Side-chain changes in a minibinder against a VTC domain-containing protein

The target was a VTC domain-containing protein from Bacteroidia.

Target sequence: MQNQGYTELKGRRYERKFLPYTMSRGQVESLLMRNTFAFRSAYVPRQVNNIYFDTPGFDCYYANLFGIGYRWKVRIRWYGNLFGYVSKPVLELKIKHGYSGSKKSFLLAPMSIDKDHFDGSKLMEVFENENIPDEIRLKLESLQPVLLNSYIRSYFISRNGLFRATVDDQLSYFQVRPTWNQFHFPMKEDNKTVLEIKYNLEYDDQAPEITRQFPFRMEKNSKFVSGMSLFKGDIPL

Starting binder sequence: LTETIQLFLQHVEGKLSEDEHIEALAKRYFELKEEIAAAKAAGDEDAYLDAEDEKDDVEDIIDNEYRDSDEFEARRANN

The predicted pose of the binder on its target:
Amino acid sequence: MQNQGYTELKGRRYERKFLPYTMSRGQVESLLMRNTFAFRSAYVPRQVNNIYFDTPGFDCYYANLFGIGYRWKVRIRWYGNLFGYVSKPVLELKIKHGYSGSKKSFLLAPMSIDKDHFDGSKLMEVFENENIPDEIRLKLESLQPVLLNSYIRSYFISRNGLFRATVDDQLSYFQVRPTWNQFHFPMKEDNKTVLEIKYNLEYDDQAPEITRQFPFRMEKNSKFVSGMSLFKGDIPL
Amino acid sequence: LTETIQLFLQHVEGKLSEDEHIEALAKRYFELKEEIAAAKAAGDEDAYLDAEDEKDDVEDIIDNEYRDSDEFEARRANN
Repeated sequence: MQNQGYTELKGRRYERKFLPYTMSRGQVESLLMRNTFAFRSAYVPRQVNNIYFDTPGFDCYYANLFGIGYRWKVRIRWYGNLFGYVSKPVLELKIKHGYSGSKKSFLLAPMSIDKDHFDGSKLMEVFENENIPDEIRLKLESLQPVLLNSYIRSYFISRNGLFRATVDDQLSYFQVRPTWNQFHFPMKEDNKTVLEIKYNLEYDDQAPEITRQFPFRMEKNSKFVSGMSLFKGDIPL
Repeated sequence: LTETIQLFLQHVEGKLSEDEHIEALAKRYFELKEEIAAAKAAGDEDAYLDAEDEKDDVEDIIDNEYRDSDEFEARRANN
């Protein structure tokens, strides 16, 4: 019996990620709302934007691609317009080691993402924020921006609160070089909808009631891995 | 069902104002940091993982509903 999607245990929670290949966002959302668990929208849909960082050797990409026990992801996230003035960017570090990881978040100084002329090395100056401990700042100095992405996310929670779902579409990716960038030609996945369902492992016996409704393709890879893989053959080094 | 999700559902149902919800989330966030530290010190893996998961929920709710809240961001920055 194969999973009806890729399942990952993070701490005491299952996260099941699916590509409901034959279904649009609206169809996926309709099935969630008509499910016996009566999912409802938890928040208005939002555009989610990220810049991901990696070493020059792509150590984070490979560690995450192959599921190596020690792995980390580093990103700056913001909401709203992808380009222009960003008033509240948040640096997020997710480090997996052992049974659980650490997650640290830091509010950064405002920044701008210039669609026509983006210098990734100037982005590193945002890490001079006093809120970032010195040991973390030193670690960030070994990194460079590698991927910019954007998508629209809708949020759902079951009526009883035991299950949460996100539905993402309108995925766009840009390769980011350390210095000169022009973000004119995204790699778009316009026909791709990503469904993720999260729940405490205690409720795994109830999960099939939700998941059997979806004609699924497995999506093993995070958006970071998926985005980097679109450009792996085009990486200049 | 965690306290964080119960608070969220109460808010969605109109039983908590925005200010009450933010205050409850901030309080819960701080409590969870203390629970994580205590669970680590005691070697209690289940308590540690449960508290970390619930703290992630608090952060997710803040990020999606209250990302502009100066009170919560100040507490988060003092982490």

All structures and shifts in binding described here were computed predictions, not measurements.

1. The variant p.Leu1Ser + p.Arg67Gly gave a predicted loss against the starting design. Both binder residues lay in loops, Leu1 resting against target Gly161 and Arg67 against target Tyr79. Smaller residues probably gave up this packing, but the variant could not be placed reliably on the target.

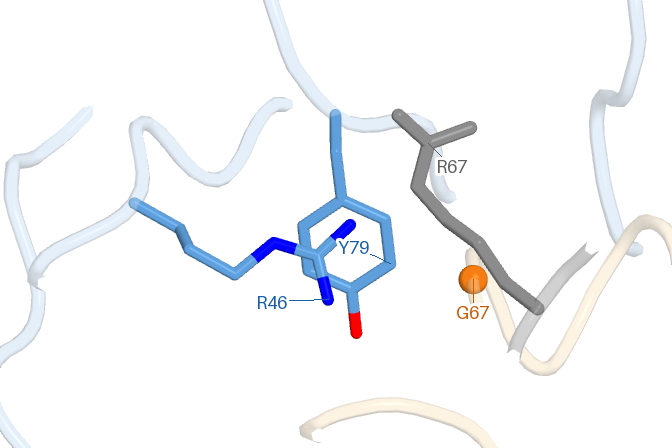
The binder change p.Arg67Gly is shown near target Arg46 and Tyr79, with the old side chain gray, the new residue orange and target residues blue. The close-ups each come from a single predicted structure, whose polar contacts are dashed; the discussion ignores those that don't recur across predictions.

2. Computed binding went down with p.Asp50Ile + p.Glu59Ala, both in helix 3. Binder Asp50 had formed a salt bridge with target Arg12, and Glu59 another with target Lys103. The new contacts were uncertain, but neither hydrocarbon side chain could have paired with a positive charge.

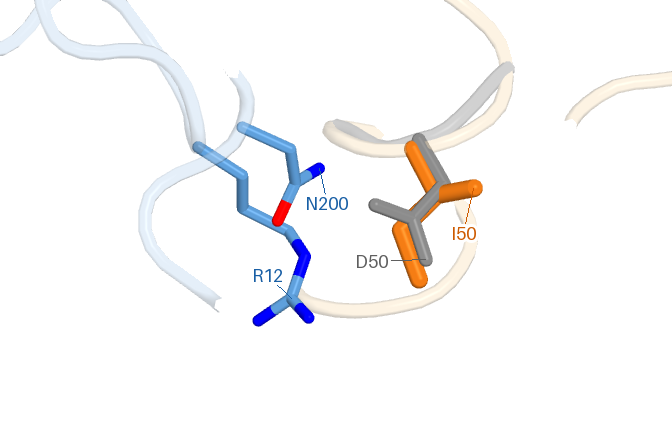
The change p.Asp50Ile appears with target Arg12 and Asn200.

3. The pair p.Asn64Glu + p.Arg76Ala was predicted to weaken binding. In helix 3, binder Asn64 had lain against target Tyr43 and Tyr155, hydrogen bonding to the latter and, through its backbone, to target Arg46. Binder Arg76, in helix 4, had no regular partner. Suspicion therefore fell on the longer, charged glutamate, although it was not tested alone and its position was unclear.

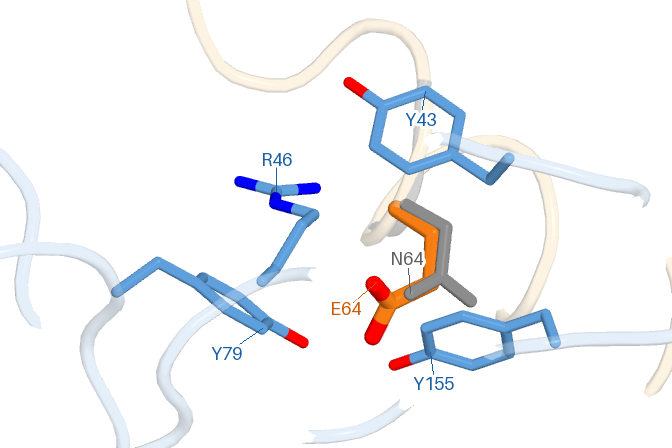
Target Tyr43, Arg46, Tyr79 and Tyr155 are drawn around p.Asn64Glu.

4. A predicted loss followed p.Asp50Glu + p.Arg67Phe, leaving the starting sequence as the best design so far. No dependable complex emerged. Glutamate kept the charge facing target Arg12 but altered its reach, while phenylalanine offered target Tyr79 a rigid ring in place of a flexible cation. Either could have spoiled the fit.

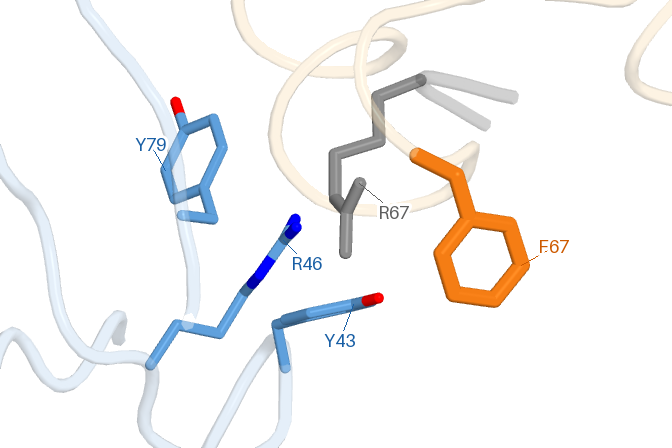
The change p.Arg67Phe is shown beside target Tyr43, Arg46 and Tyr79.

5. The variant p.Glu13Asp + p.Glu65Ala was predicted to strengthen binding and became the best design so far. In helix 1, binder Asp13 preserved the salt bridge to target Arg40. In helix 3, Ala65 still met target Tyr43 and added a hydrogen bond from its backbone to target Arg46. Helix 1 also gained packing, though some helix 3 contacts lapsed. Shorter side chains may have allowed a closer approach, but their contributions could not be separated.

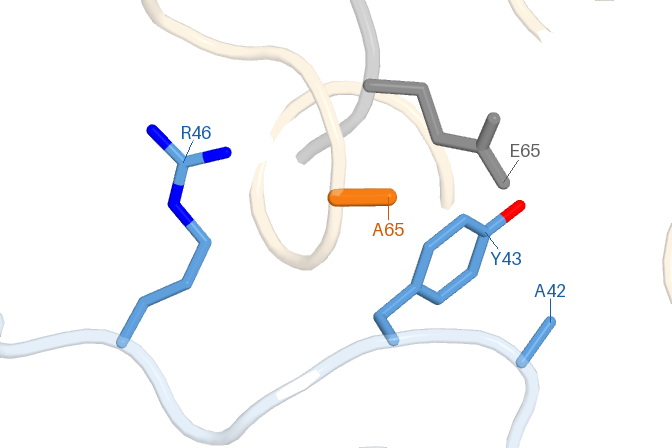
Target Ala42, Tyr43 and Arg46 accompany p.Glu65Ala.

6. With p.Asp60Arg + p.Arg67Leu, computed binding went down sharply. Binder Asp60, in helix 3, had paired with target Arg164 and Lys198, while Arg67 had bridged to target Glu92 and leaned on target Tyr79 and Val90. The new arrangement was unresolved, but the changes plausibly removed both sets of salt bridges and put a positive charge among basic residues.

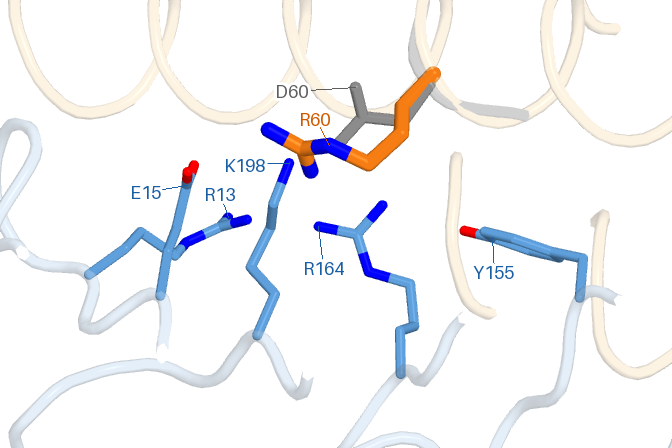
The change p.Asp60Arg appears among target Arg13, Glu15, Tyr155, Arg164 and Lys198.

7. On its own, p.Asp13Tyr brought a large predicted loss. The binder's carboxylate partner for target Arg40 became a bulky neutral ring, and no trustworthy placement was found. Lost charge, added bulk or both could have been responsible.

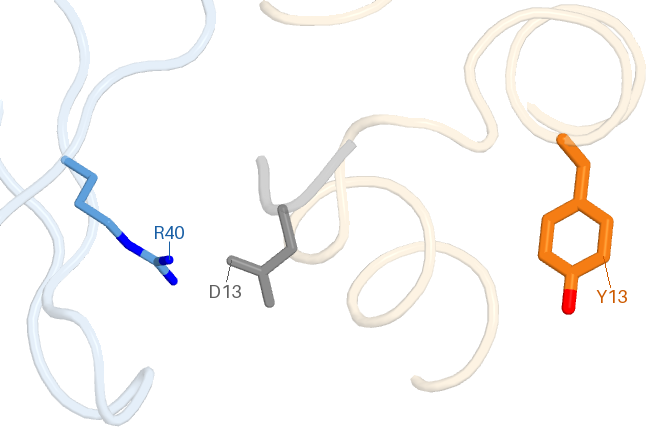
Target Arg40 is drawn beside p.Asp13Tyr.

8. Together, p.Ile61Arg + p.Asp68Thr were predicted to diminish binding greatly. Binder Ile61, in helix 3, had covered target Tyr155, and the backbone of loop residue Asp68 had hydrogen bonded to target Lys88. The variant's contacts were uncertain. A long cation seemed ill suited to replace hydrophobic packing on this basic surface, though threonine may have contributed.

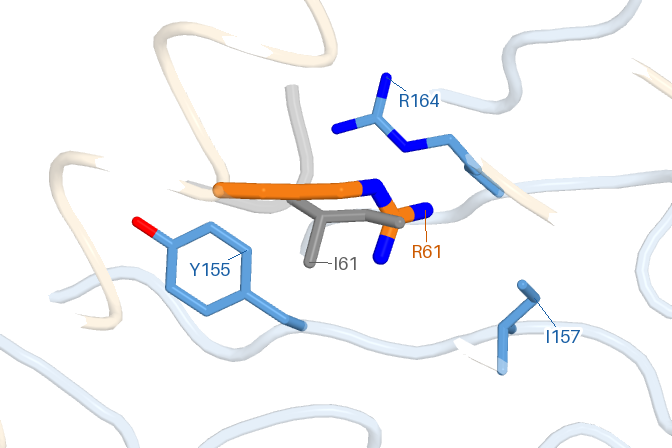
The change p.Ile61Arg is shown with target Tyr155, Ile157 and Arg164.

9. Computed binding held steady with p.Glu73Asp, which was not carried forward. In helix 4, binder Glu73 had only grazed target Leu107, whereas Asp73 settled against it and formed a salt bridge with target Lys88. Losses elsewhere, including the bridge from binder Asp60 to target Arg164, may have offset these additions.

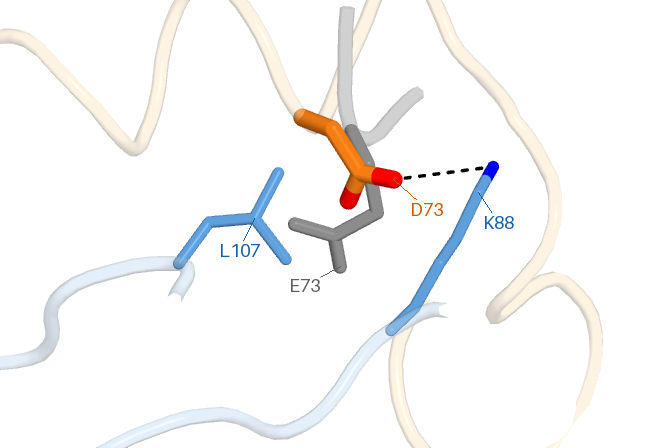
Target Lys88 and Leu107 appear with p.Glu73Asp.

10. The single change p.Asp60Gln was predicted to weaken binding severely. Neutral glutamine could not reproduce the salt bridges to target Arg164 and Lys198, and the binder had no well-defined position. Taken with variant 6, this suggested a need for a short acidic side chain here.

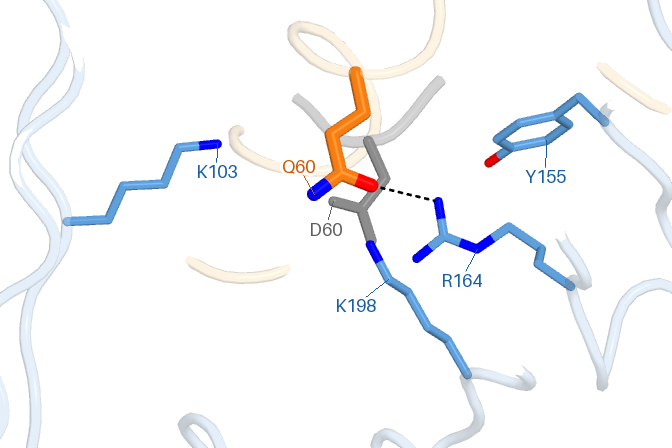
The change p.Asp60Gln is drawn with target Lys103, Tyr155, Arg164 and Lys198.

11. A large predicted loss came with p.His11Asp, in helix 1. The binder's histidine had rested on target Tyr43. The new geometry could not be established, but a small, strongly hydrated carboxylate was probably a poor substitute for a ring against this aromatic surface.

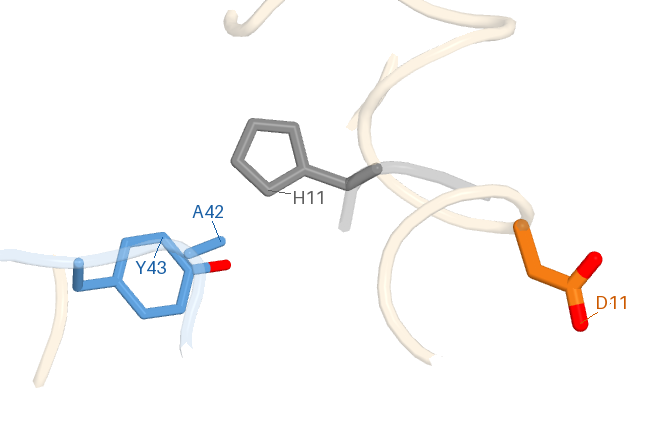
Target Ala42 and Tyr43 are shown near p.His11Asp.

12. The loop change p.Tyr66Gly was predicted to boost binding greatly and gave the best design so far. Binder Tyr66 had packed against target Tyr43, whereas glycine merely brushed target Arg46 and Tyr79. In helix 2, binder Glu18 and His21 now reached that same Tyr43, and Glu18 paired with target Arg46, although binder Arg67 lost packing. Removing the ring, or freeing the backbone, may have let helix 2 move in.

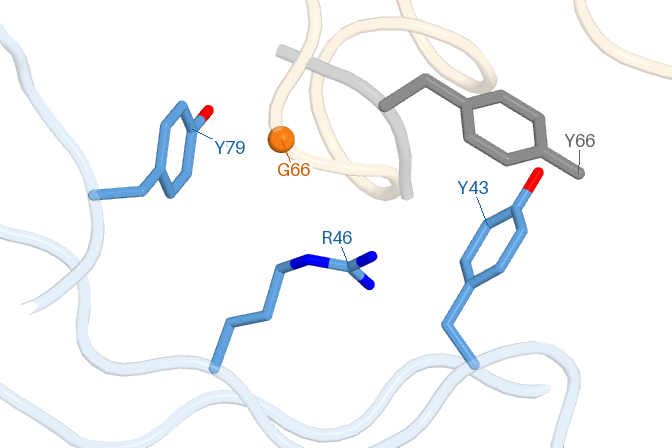
The change p.Tyr66Gly appears with target Tyr43, Arg46 and Tyr79.

13. The change p.Glu18Asp left predicted binding about the same and was set aside. The shorter binder side chain stayed against target Tyr43 but lost the salt bridge to target Arg46. Either that bridge mattered little, or new packing by binder Phe8, His11 and Arg67 compensated.

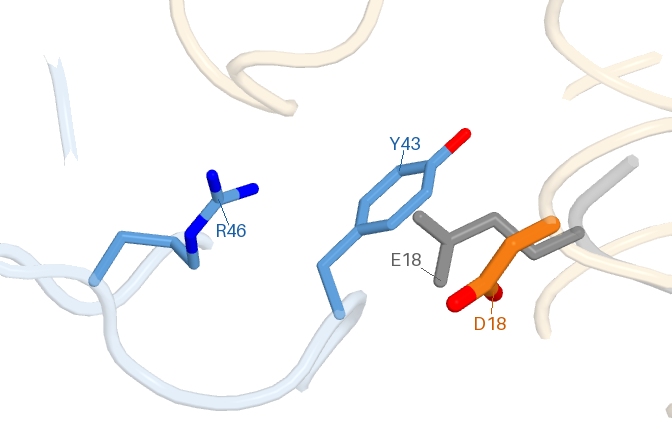
Target Tyr43 and Arg46 are drawn with p.Glu18Asp.

14. There was no appreciable predicted shift with p.Asp13Asn, so the binder retained Asp13. Asparagine replaced the salt bridge to target Arg40 with a hydrogen bond. A compact polar partner apparently sufficed, suggesting that tyrosine in variant 7 had suffered more from its shape than its neutrality.

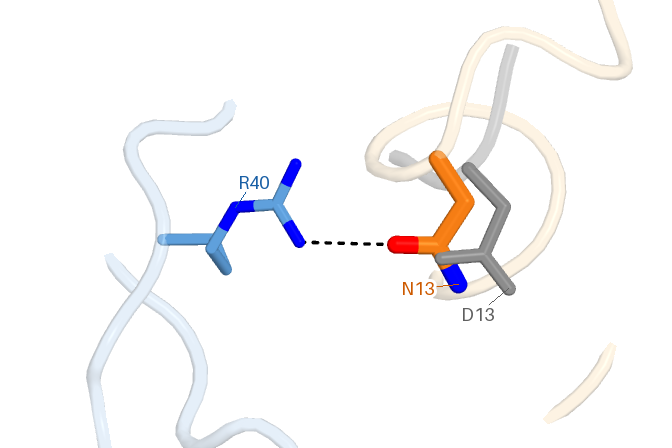
The change p.Asp13Asn is shown beside target Arg40.

15. Computed binding went down for p.Ile22Tyr + p.Ala65Phe. Binder position 22, in helix 2, made no lasting target contact before or after. Phe65 still met target Tyr43 but lacked alanine's backbone hydrogen bond to target Arg46, and binder Phe8, Asp60 and Ile61 lost contacts with target Tyr155. The ring at 65 may have shifted the interface, although an indirect effect of Tyr22 remained possible.

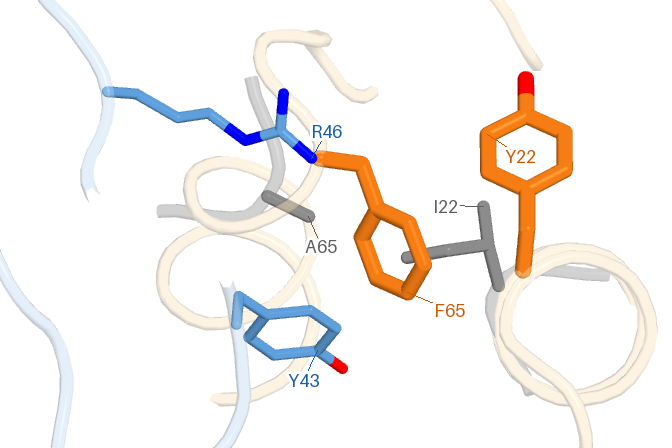
The changes p.Ile22Tyr + p.Ala65Phe appear with target Tyr43 and Arg46.

16. The pair p.Phe8Leu + p.Asp53Thr produced a predicted gain and was carried forward. In helix 1, binder Leu8 kept phenylalanine's packing against target Tyr43 and Ile157, but not Ala42 and Tyr155. In helix 3, Thr53 exchanged a salt bridge with target Arg12 for packing and a hydrogen bond to its backbone, while binder Asp46 took up a bridge to that arginine. Redistributed contacts may have improved the fit, but neither change could be credited alone.

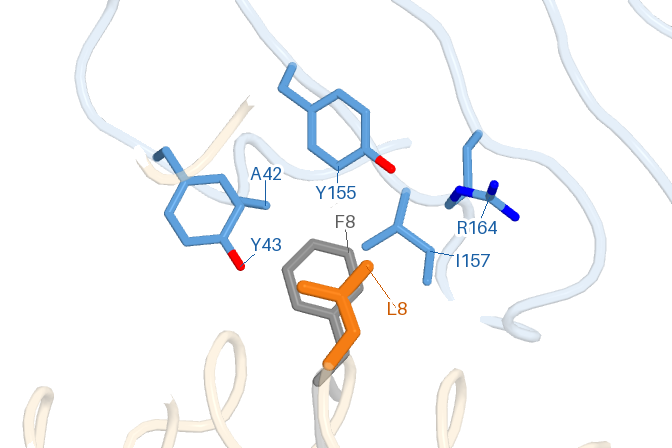
Target Ala42, Tyr43, Tyr155, Ile157 and Arg164 surround p.Phe8Leu.

17. The variant p.Leu9Val + p.Arg76Lys was predicted to diminish binding. Binder Leu9, in helix 1, had sat against target Ile157 and Gly161, which valine scarcely reached. Binder position 76 only skimmed the target near Ser105 in either form, making the shorter valine the likelier cause.

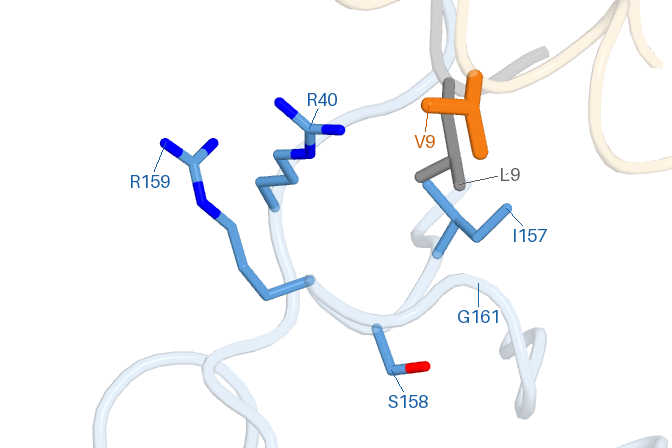
The change p.Leu9Val is drawn with target Arg40, Ile157, Ser158, Arg159 and Gly161.

18. Computed binding went up with p.Asp68Ser, which was kept. Binder Asp68 had made only glancing contact with target Lys88, as serine did with target Val90. The benefit was probably indirect: binder Asp70 gained a hydrogen bond to target Ser105 and packing against Ser105 and Phe106, while binder Asp63 no longer lay near the like charge of target Glu92.

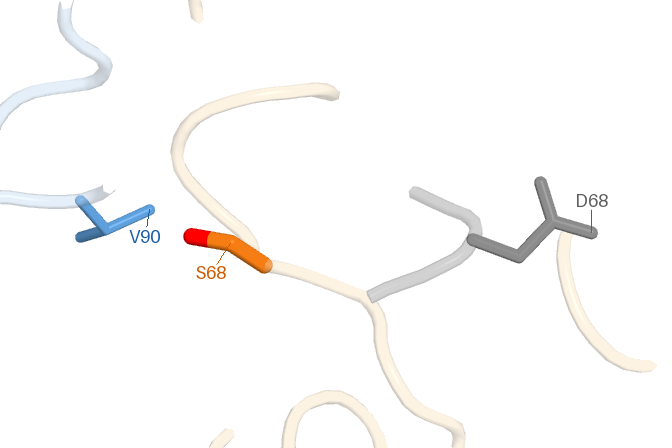
Target Val90 is shown with p.Asp68Ser.

The best design overall was variant 18, carrying p.Phe8Leu + p.Glu13Asp + p.Asp53Thr + p.Glu65Ala + p.Tyr66Gly + p.Asp68Ser. It showed a large predicted gain over the start, with a confidently modelled interface.

Final binder sequence: LTETIQLLLQHVDGKLSEDEHIEALAKRYFELKEEIAAAKAAGDEDAYLDAETEKDDVEDIIDNAGRSSDEFEARRANN

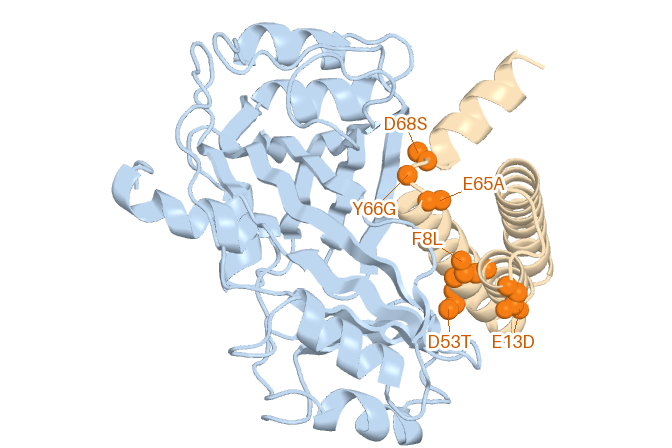
The whole final complex is shown with the target pale blue, the binder pale orange and side chains that differ from the start as orange spheres.

The predictions favored a binder that combined packing on target Tyr43, Tyr155, Ile157 and Gly161 with acids facing the target's basic residues. On the binder, that packing came from aliphatic Leu8, Leu9 and Ile61, the rings of His11 and His21, and neutral Asn64. Among the acids, the evidence was clearest for binder Asp60, which finally paired with target Arg13 and Lys198. Binder Asp57 met target Arg13 and Arg164, while Asp46, Asp50 and Thr53 gathered around target Arg12. Binder position 13 suited a compact polar partner for target Arg40, and small residues were favored at binder positions 65, 66 and 68. The changes to avoid, by these predictions, were neutralizing binder position 60, placing an aromatic ring at 13 or 66, and putting aspartate at 11. Paired changes argued less firmly against arginine at 60 or 61, glutamate at 64, bulk at 65 and a shorter side chain at 9.